Antibody Fv variants against ferrous iron transport protein A

Target, ferrous iron transport protein A from Pseudonocardiaceae: MEPRRGVIAPELERWSRDADDGDRRTALVRLRGGAEVERAAERLTSLGMEVTSSGPGSVVGTVSPPVLRLIGQETWVLAVEGPRTLRSLQHG

Starting Fv: VH: QVQLVQSGAEVKKPGASVKVSCKAFGYNFTRNVIHWVRQAPGQGLEWVGWIIPHNGPTRYAQKFQGRVTMTRDTSISTAYMELSRLRSDDTAVYYCARISKTKRLKGSSWGQGTMVTVSS VL: DIQMTQSPSSVSASVGDRVTIACQASQYISDYLNWYQQRPGKAPQLLIYKASNLASGVPSRFSGSGSGTDFTLTINSLQPEDFATYYCQQRYQVTYTFGGGTKLEIK

Folding the sequences together gives this model.
């Protein structure tokens, strides 16, 4: 099963396919409205995310490539993003 | 020197279970995914699943879902695959492996294989 | 799951020959495909990763090409040690699949 279309940010998607499966990277998981953060964090942990923090509508932690792609299949996940950087394509 | 060393051959009757071990040497066990791949006599390779030793997540091929359980013990750098309700068509060599996606792992590392024979 | 179809299933060739092995995916996999060599009685070994990159220690007579759904492995000037079975494997999905294999035999 593949991640749901448009859920994983393109840069993370490329990383998840190129990197060795044991590599880890920080990801921010944005939740769909109505999702309860504590339950989402528990589910993300069971999928293999190492949760480091959570807040309203979001969970942050480290993931490996296969874990990232499993998270992208979850219907209650709105988006999965990397940490914000100035190298964003926002000016493109 | 990276090495994966597997447990010895097993002979089982239909309906039994088998648990194969895979001990890792020479690399960081928790930073690498372990795959299990089987090969029936004279046949091709068949992917069974993976486990992430760091914190234990697994994924299995659809045909093994419900019959296979993959675990690990990080204190001894060892992965396990247990297959239940064995049938004669489960007769195969079972390999554990690190499957490389980059040059950094210097190729794949495969165990020597464990022959599991299922016969009445 | 993505199915991987290899052709031919076997090929006979002589030392010095050029051999081409094909692998087709049932759906798009970009270039996320590995090739493995398996000698009789041995575990498989990585030959090519990401469609066209030689693994460490692999001789330059091996090459891989392709993207999308169609891939080839080419062996130029076969050597005695190249007589083995070759497998393609997609690593695009979180669930991997292997091709059925191509056995390369001495003529």
């Amino acid at each position: 099963m593949e991640p749901r279309r448009g859920v994983i940010a393109p840069e993370l998607e490329r990383w998840s396919r190129d990197a060795d499966d044991g590599d880890r990277r920080t990801a921010l998981v944005r939740l769909r409205g109505g999702a309860e953060v504590e339950r989402a964090a528990e589910r993300l942990t069971s999928l293999g995310m190492e949760v480091t923090s959570s807040g309203p509508g979001s969970v942050v932690g480290t993931v490996s490539p296969p874990v990232l792609r499993l998270i992208g299949q979850e219907t209650w996940v709105l988006a999965v993003e990397g940490p914000r950087t100035l190298r964003s394509l926002q000016h493109g | 020197q990276v090495q994966l060393v597997q447990s010895g051959a097993e002979v089982k009757k239909p309906g039994a279970s088998v648990k194969v071990s895979c001990k890792a040497f020479g690399y960081n066990f928790t930073r690498n995914v372990i795959h299990w791949v089987r090969q029936a006599p004279g046949q091709g390779l068949e992917w069974v699943g993976w486990i992430i030793p760091h914190n234990g997540p697994t994924r299995y091929a659809q045909k093994f879902q419900g019959r296979v359980t993959m675990t690990r013990d990080t204190s001894i750098s060892t992965a396990y695959m247990e297959l239940s309700r064995l049938r004669s068509d489960d007769t195969a060599v079972y390999y554990c492996a690190r499957i490389s996606k980059t040059k950094r792992l210097k190729g794949s590392s495969w165990g020597q294989g464990t022959m599991v024979t299922v016969s009445s | 799951d993505i199915q991987m179809t290899q052709s031919p299933s076997s090929v006979s060739a002589s030392v010095g020959d050029r051999v081409t092995i094909a692998c087709q995916a049932s759906q798009y996999i970009s270039d996320y495909l590995n090739w493995y060599q398996q000698r009789p009685g041995k575990a498989p070994q990585l030959l090519i990763y990401k469609a066209s990159n030689l693994a460490s220690g692999v001789p330059s007579r091996f090459s891989g090409s392709g993207s999308g759904t169609d891939f080839t492995l080419t062996i130029n000037s076969l050597q005695p040690e190249d007589f083995a079975t070759y497998y393609c494997q997609q690593r695009y999905q979180v669930t991997y699949t292997f091709g059925g294999g191509t056995k390369l035999e001495i003529k």

The site centres on the target's largely acidic stretch from Arg17 to Asp23, bound by CDR-H3 and the light chain. CDR-H2 reaches Gly48 and Glu50 and shares a hydrophobic patch, Pro66 and Leu70, with CDR-L3. Heavy- and light-chain residues carry the prefixes H: and L:, target residues carry none, and each chain is numbered sequentially. All structures and binding effects described here are computed rather than measured. Each variant is made from the baseline, the best design so far, and compared with it.

H:Ile52Val + H:Pro57Leu + L:Val94Met ranks worse than the starting design. H:Leu57 packs against Leu70 instead of Leu47 and Gly48, and H:Asn55 loses its hydrogen bond to the Gly48 backbone. L:Met94 trades Pro66 for Arg69 and Glu2, while H:Val52 settles against Pro66. Removing the rigid proline may loosen CDR-H2.

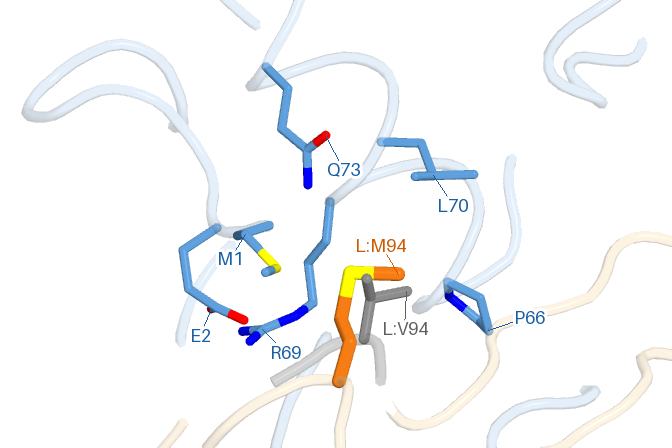
L:Val94Met near Glu2, Pro66, Arg69 and Leu70, with the old side chain gray, the new one orange and target residues blue. These views use one predicted model apiece and draw its polar contacts as dashes; the text goes by what most predictions agree on, which may be fewer bonds.

H:Pro57Met + H:Thr102Arg + L:Tyr92Lys is predicted to bind more weakly. H:Met57 keeps the proline's contacts, but H:Arg102 abandons Ala19 and Asp20 for a salt bridge with Asp23, and L:Lys92 releases Glu2 and Arg17. The pose shifts, and new charge pairs apparently do not replace the lost close fit.

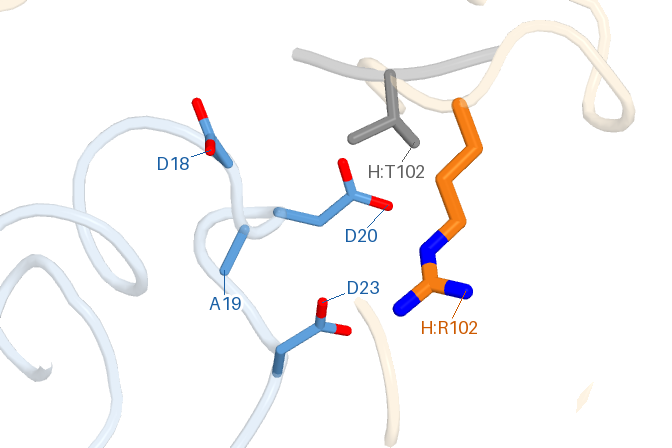
H:Thr102Arg with Ala19, Asp20 and Asp23.

With H:Arg59Asn + H:Lys101Trp + L:Thr95Ile, predicted binding is reduced. H:Lys101 donates hydrogen bonds to the backbone of Ser16, Arg17 and Ala19 and pairs with Asp21. Tryptophan bonds to the Asp18 and Ala19 backbone but lacks the charge, a plausible cost. H:Asn59 only grazes Leu70, and L:Ile95 loses a marginal contact with Met1.

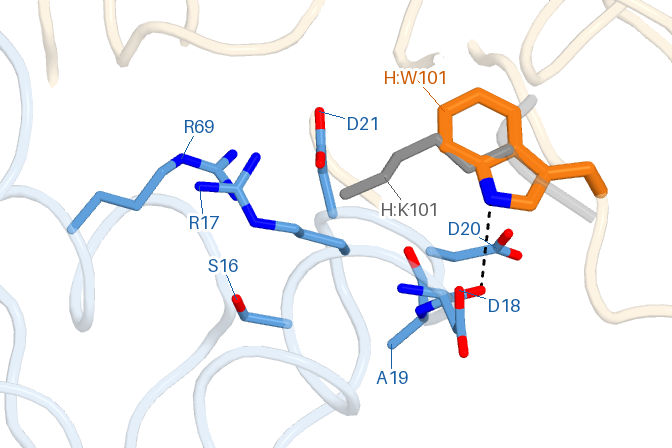
H:Lys101Trp beside Ser16 through Asp21.

H:Asn55Gly + H:Lys101Glu + L:Tyr32Lys ranks far worse. In a shifted pose, H:Glu101 has no lasting contact and H:Gly55 loses Gly48. L:Lys32 gives up the tyrosine's hydrogen bond to Asp18 and lies near the positive Arg17. Repulsion at both new charges probably contributes.

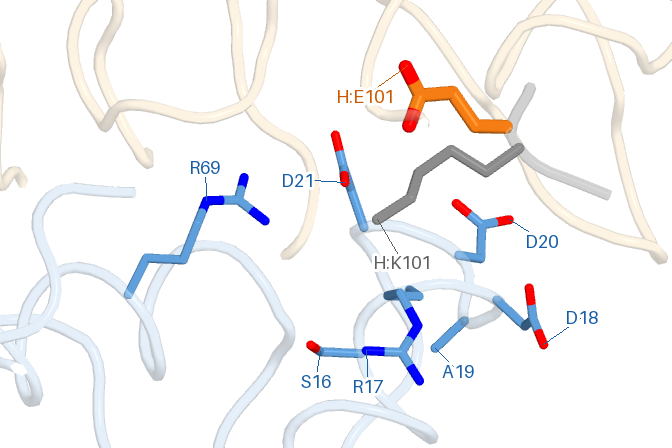
H:Lys101Glu with Arg17, Asp18, Asp20 and Asp21.

H:Lys101Tyr + H:Thr102Ala + L:Tyr92His is predicted to be harmful. Both heavy-chain positions keep their backbone bonds to Asp20 but lose their side-chain hydrogen bonds, suggesting that the backbone alone holds this loop less well. The pose changes, and L:His92 bonds to Arg69 in place of Arg17.

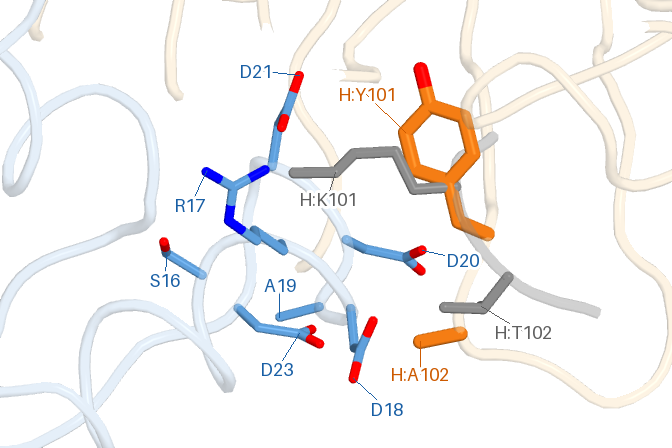
H:Lys101Tyr + H:Thr102Ala near Ala19, Asp20 and Asp21.

H:Ile52Val + L:Tyr92Asn ranks worse. H:Val52 remains peripheral. L:Asn92 adds hydrogen bonds to Arg17 and Arg69 but lacks the ring's packing against Glu2 and Arg17, which may be worth more.

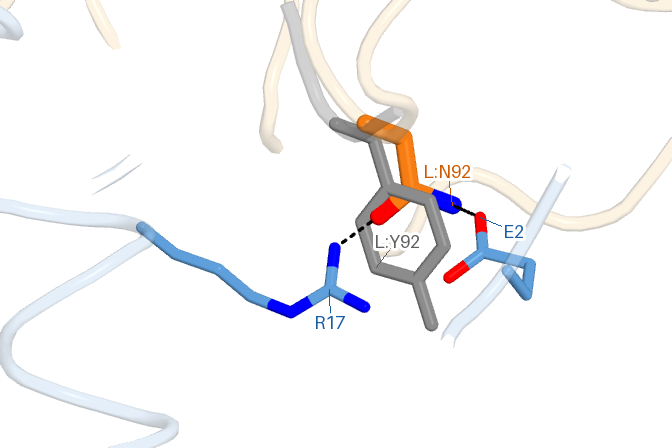
L:Tyr92Asn with Glu2 and Arg17.

H:His35Lys + H:Arg59Leu + L:Gln93Asn leaves predicted binding essentially unchanged. H:Lys35 forms a salt bridge with Asp21, which the histidine only brushes. H:Leu59 draws back from Leu70, L:Asn93 stays marginal, and H:Lys101 loses contacts with Ser16 and Ala19, so gains and losses may cancel.

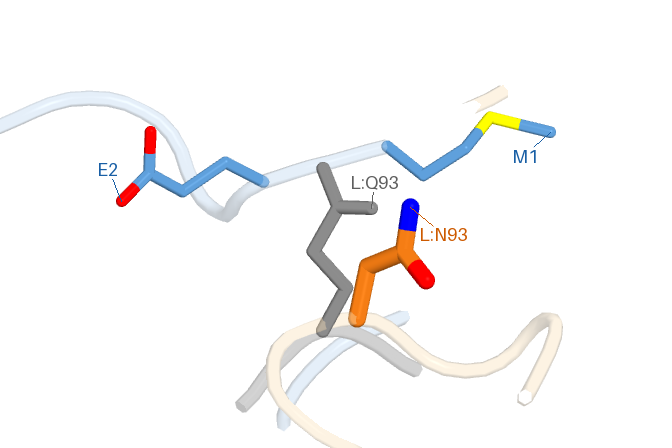
L:Gln93Asn with Met1 and Glu2.

H:Arg104Asn + L:Tyr32Arg is predicted to bind more weakly. H:Asn104 loses the salt bridge to Asp23. L:Arg32 bonds to Ser16 instead of Asp18 and brings positive charge near Arg69, while L:Tyr92 lets go of Arg17. As with lysine, a cation seems poorly suited to L:32.

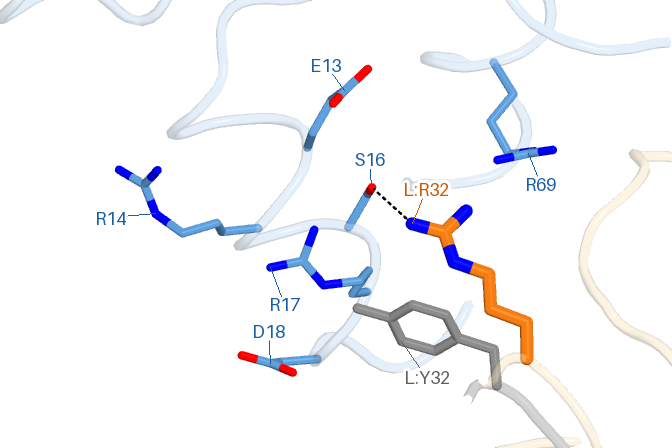
L:Tyr32Arg among Ser16, Arg17, Asp18 and Arg69.

Predicted binding is greatly reduced by H:Arg104Ile + L:Tyr96Pro. Neither new residue holds the target, so the Asp23 salt bridge and the tyrosine's hydrogen bond to Asp21 both disappear. The previous variant loses the same bridge with a smaller penalty, which points tentatively to the missing hydroxyl or to proline constraining CDR-L3.

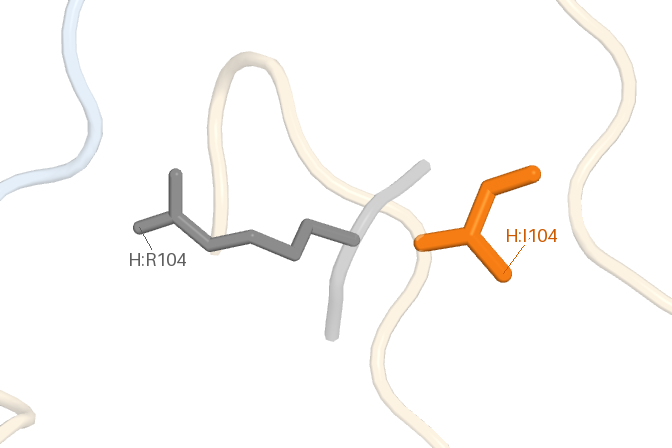
H:Arg104Ile, with the old binder laid onto the new pose and no target residue close enough to draw.

H:Asn55Asp + H:Leu105Gly + L:Tyr32Ser ranks far worse. The original residues contact Gly48, Asp20 and the Arg17–Asp18 pair, respectively. Shrinking two large side chains could remove useful packing, but the variant cannot be placed reliably, so its contacts offer no explanation.

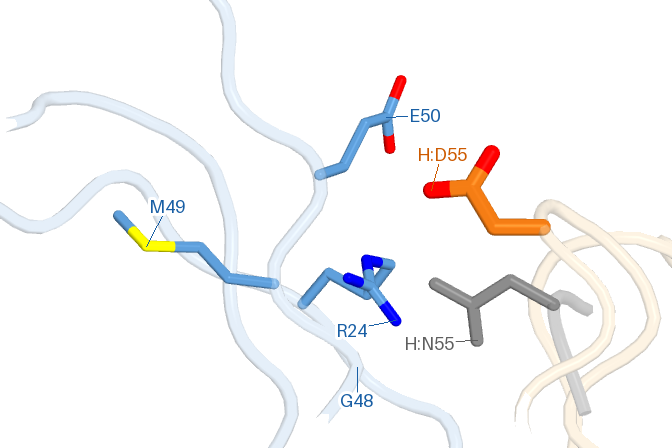
H:Asn55Asp with Arg24, Gly48, Met49 and Glu50.

H:Lys101Arg + L:Arg91Tyr is predicted to be harmful. H:Arg101 keeps the charge and the bonds to Ser16 and Ala19, yet loses the Asp21 salt bridge and the bond to Arg17. L:Tyr91 also gives up a bond to the Arg17 backbone. The broad guanidinium may fit this loop less well than lysine's compact amine.

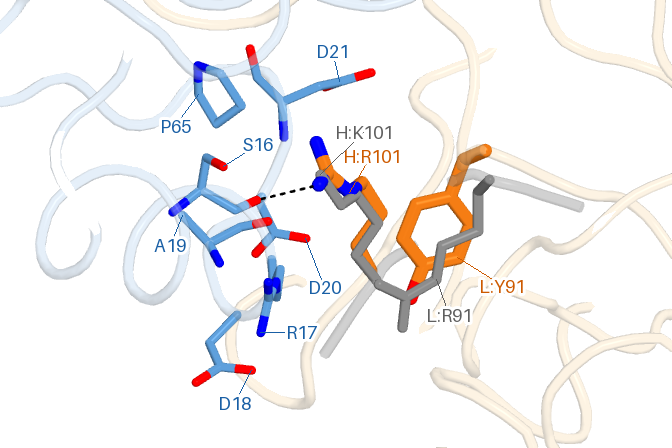
H:Lys101Arg + L:Arg91Tyr beside Ser16 through Asp21.

H:Arg31His + H:Asn55Phe + L:Tyr92Arg ranks far worse. H:His31 stays at the rim. H:Phe55 rests on Gly48 and Met49 but cannot make the asparagine's hydrogen bond, and L:Arg92 gains a salt bridge with Glu2 while leaving Arg17. These losses, along with loosened H:Lys101 contacts at Ser16 and Asp20, may outweigh the gains.

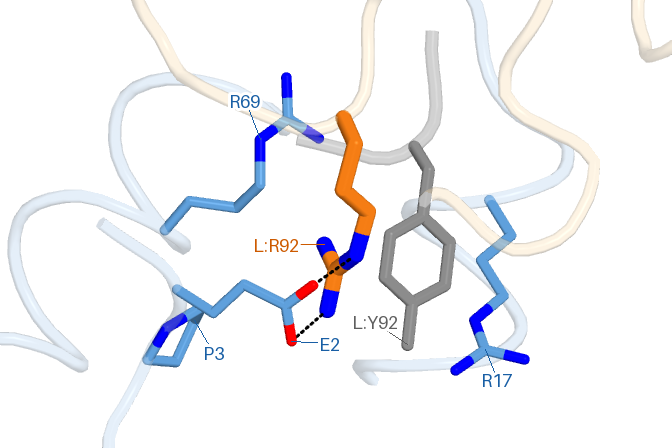
L:Tyr92Arg near Glu2, Arg17 and Arg69.

H:His35Tyr + L:Tyr32Leu + L:Arg91Ile is predicted to bind more tightly and replaces the starting design as the baseline. The longer H:Tyr35 reaches Asp21 with a hydrogen bond. L:Leu32 keeps the packing against Arg17 without bonding to Asp18, and L:Ile91 gives up the bond to the Arg17 backbone. The benefit may come from the new hydroxyl or from less positive charge near Arg17 and Arg69; the variant does not separate them.

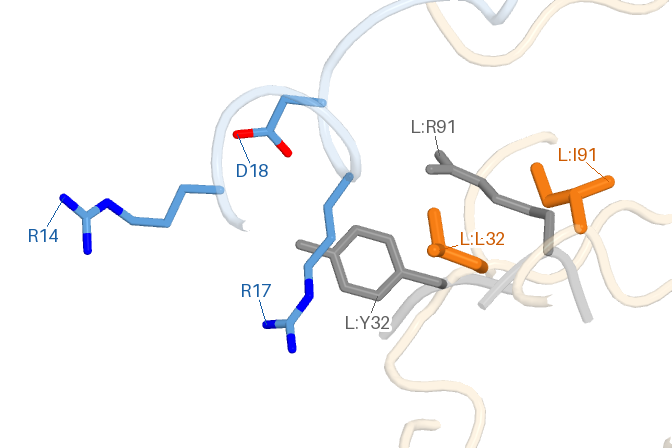
L:Tyr32Leu + L:Arg91Ile with Arg14, Arg17 and Asp18.

Adding H:Arg31His + L:Tyr28Arg improves predicted binding, and both mutations join the baseline. H:His31 only skims Gly22 and Asp23, and L:28 has no stable contact before or after, so direct contacts do not explain the gain. Elsewhere, H:Ser100 gains a bond to Asp20 and H:Lys101 one to the Arg17 backbone, while the H:Lys101–Asp21 and H:Arg104–Asp23 salt bridges are lost.

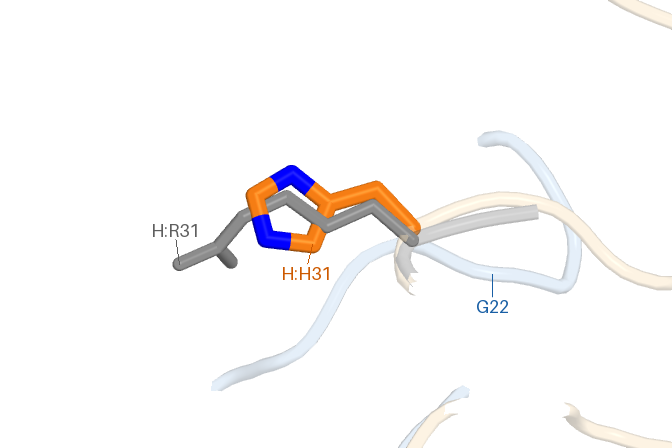
H:Arg31His beside Gly22.

H:Arg59Leu + L:Ile91Leu ranks about the same and is not carried forward. H:Leu59 loses Leu70, L:Leu91 loses a faint contact with Arg69, and both CDR-H3 salt bridges return. H:Arg59Leu again appears in a neutral variant, suggesting that its contact with Leu70 is dispensable.

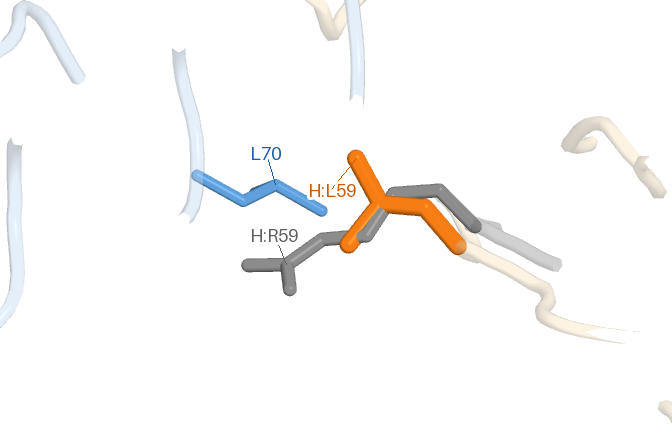
H:Arg59Leu beside Leu70.

H:Tyr35Phe + H:Lys101Glu is predicted to bind far more weakly, and the baseline stands. No dependable pose emerges. Phenylalanine lacks the hydroxyl that bonds to Asp21, and glutamate replaces a donor to the Arg17 and Ala19 backbone with negative charge beside several aspartates. Both variants containing H:Glu101 fare very poorly, consistent with repulsion.

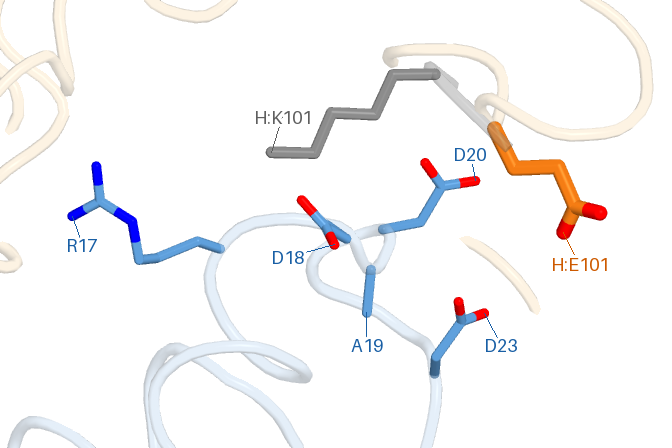
H:Lys101Glu, with the variant laid onto the earlier design's pose, near Arg17, Asp18, Ala19 and Asp20.

The best design is H:Arg31His + H:His35Tyr + L:Tyr28Arg + L:Tyr32Leu + L:Arg91Ile. It ranks far better than the start, and its interface is predicted with confidence.

Final Fv: VH: QVQLVQSGAEVKKPGASVKVSCKAFGYNFTHNVIYWVRQAPGQGLEWVGWIIPHNGPTRYAQKFQGRVTMTRDTSISTAYMELSRLRSDDTAVYYCARISKTKRLKGSSWGQGTMVTVSS VL: DIQMTQSPSSVSASVGDRVTIACQASQRISDLLNWYQQRPGKAPQLLIYKASNLASGVPSRFSGSGSGTDFTLTINSLQPEDFATYYCQQIYQVTYTFGGGTKLEIK

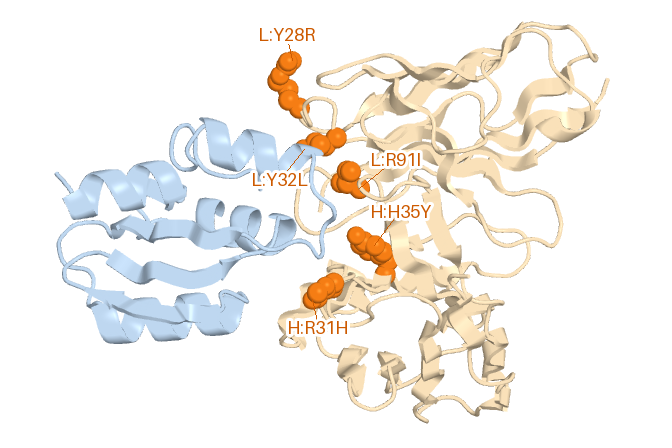
The final complex, with the target pale blue, the binder pale orange and side chains that differ from the start as orange spheres.

The predictions favor a binder that surrounds Arg17 through Asp21 with well-placed hydrogen-bond donors, although every variant combines mutations and single-position preferences remain inferences. Lysine at H:101 serves the target backbone, serine at H:100 and threonine at H:102 hold Asp20, and tyrosines at H:35 and L:96 meet Asp21. Around this core, the favored design has leucine at L:32 against Arg17, lysine at L:50 paired with Asp18, an aliphatic residue at L:91 and tyrosine at L:92 against Glu2. H:Asn55 and H:Pro57 hold Gly48, H:His54 meets Arg24 and Glu50, and H:Trp50 and L:Val94 cover the hydrophobic patch.

The predictions disfavor replacing H:Lys101, especially with glutamate, as well as positive charge at L:32, proline at L:96, and loss of H:Asn55, H:Thr102 or L:Tyr92. Added salt bridges do not reliably improve predicted binding, and close hydrogen bonding to the acidic loop appears to matter more.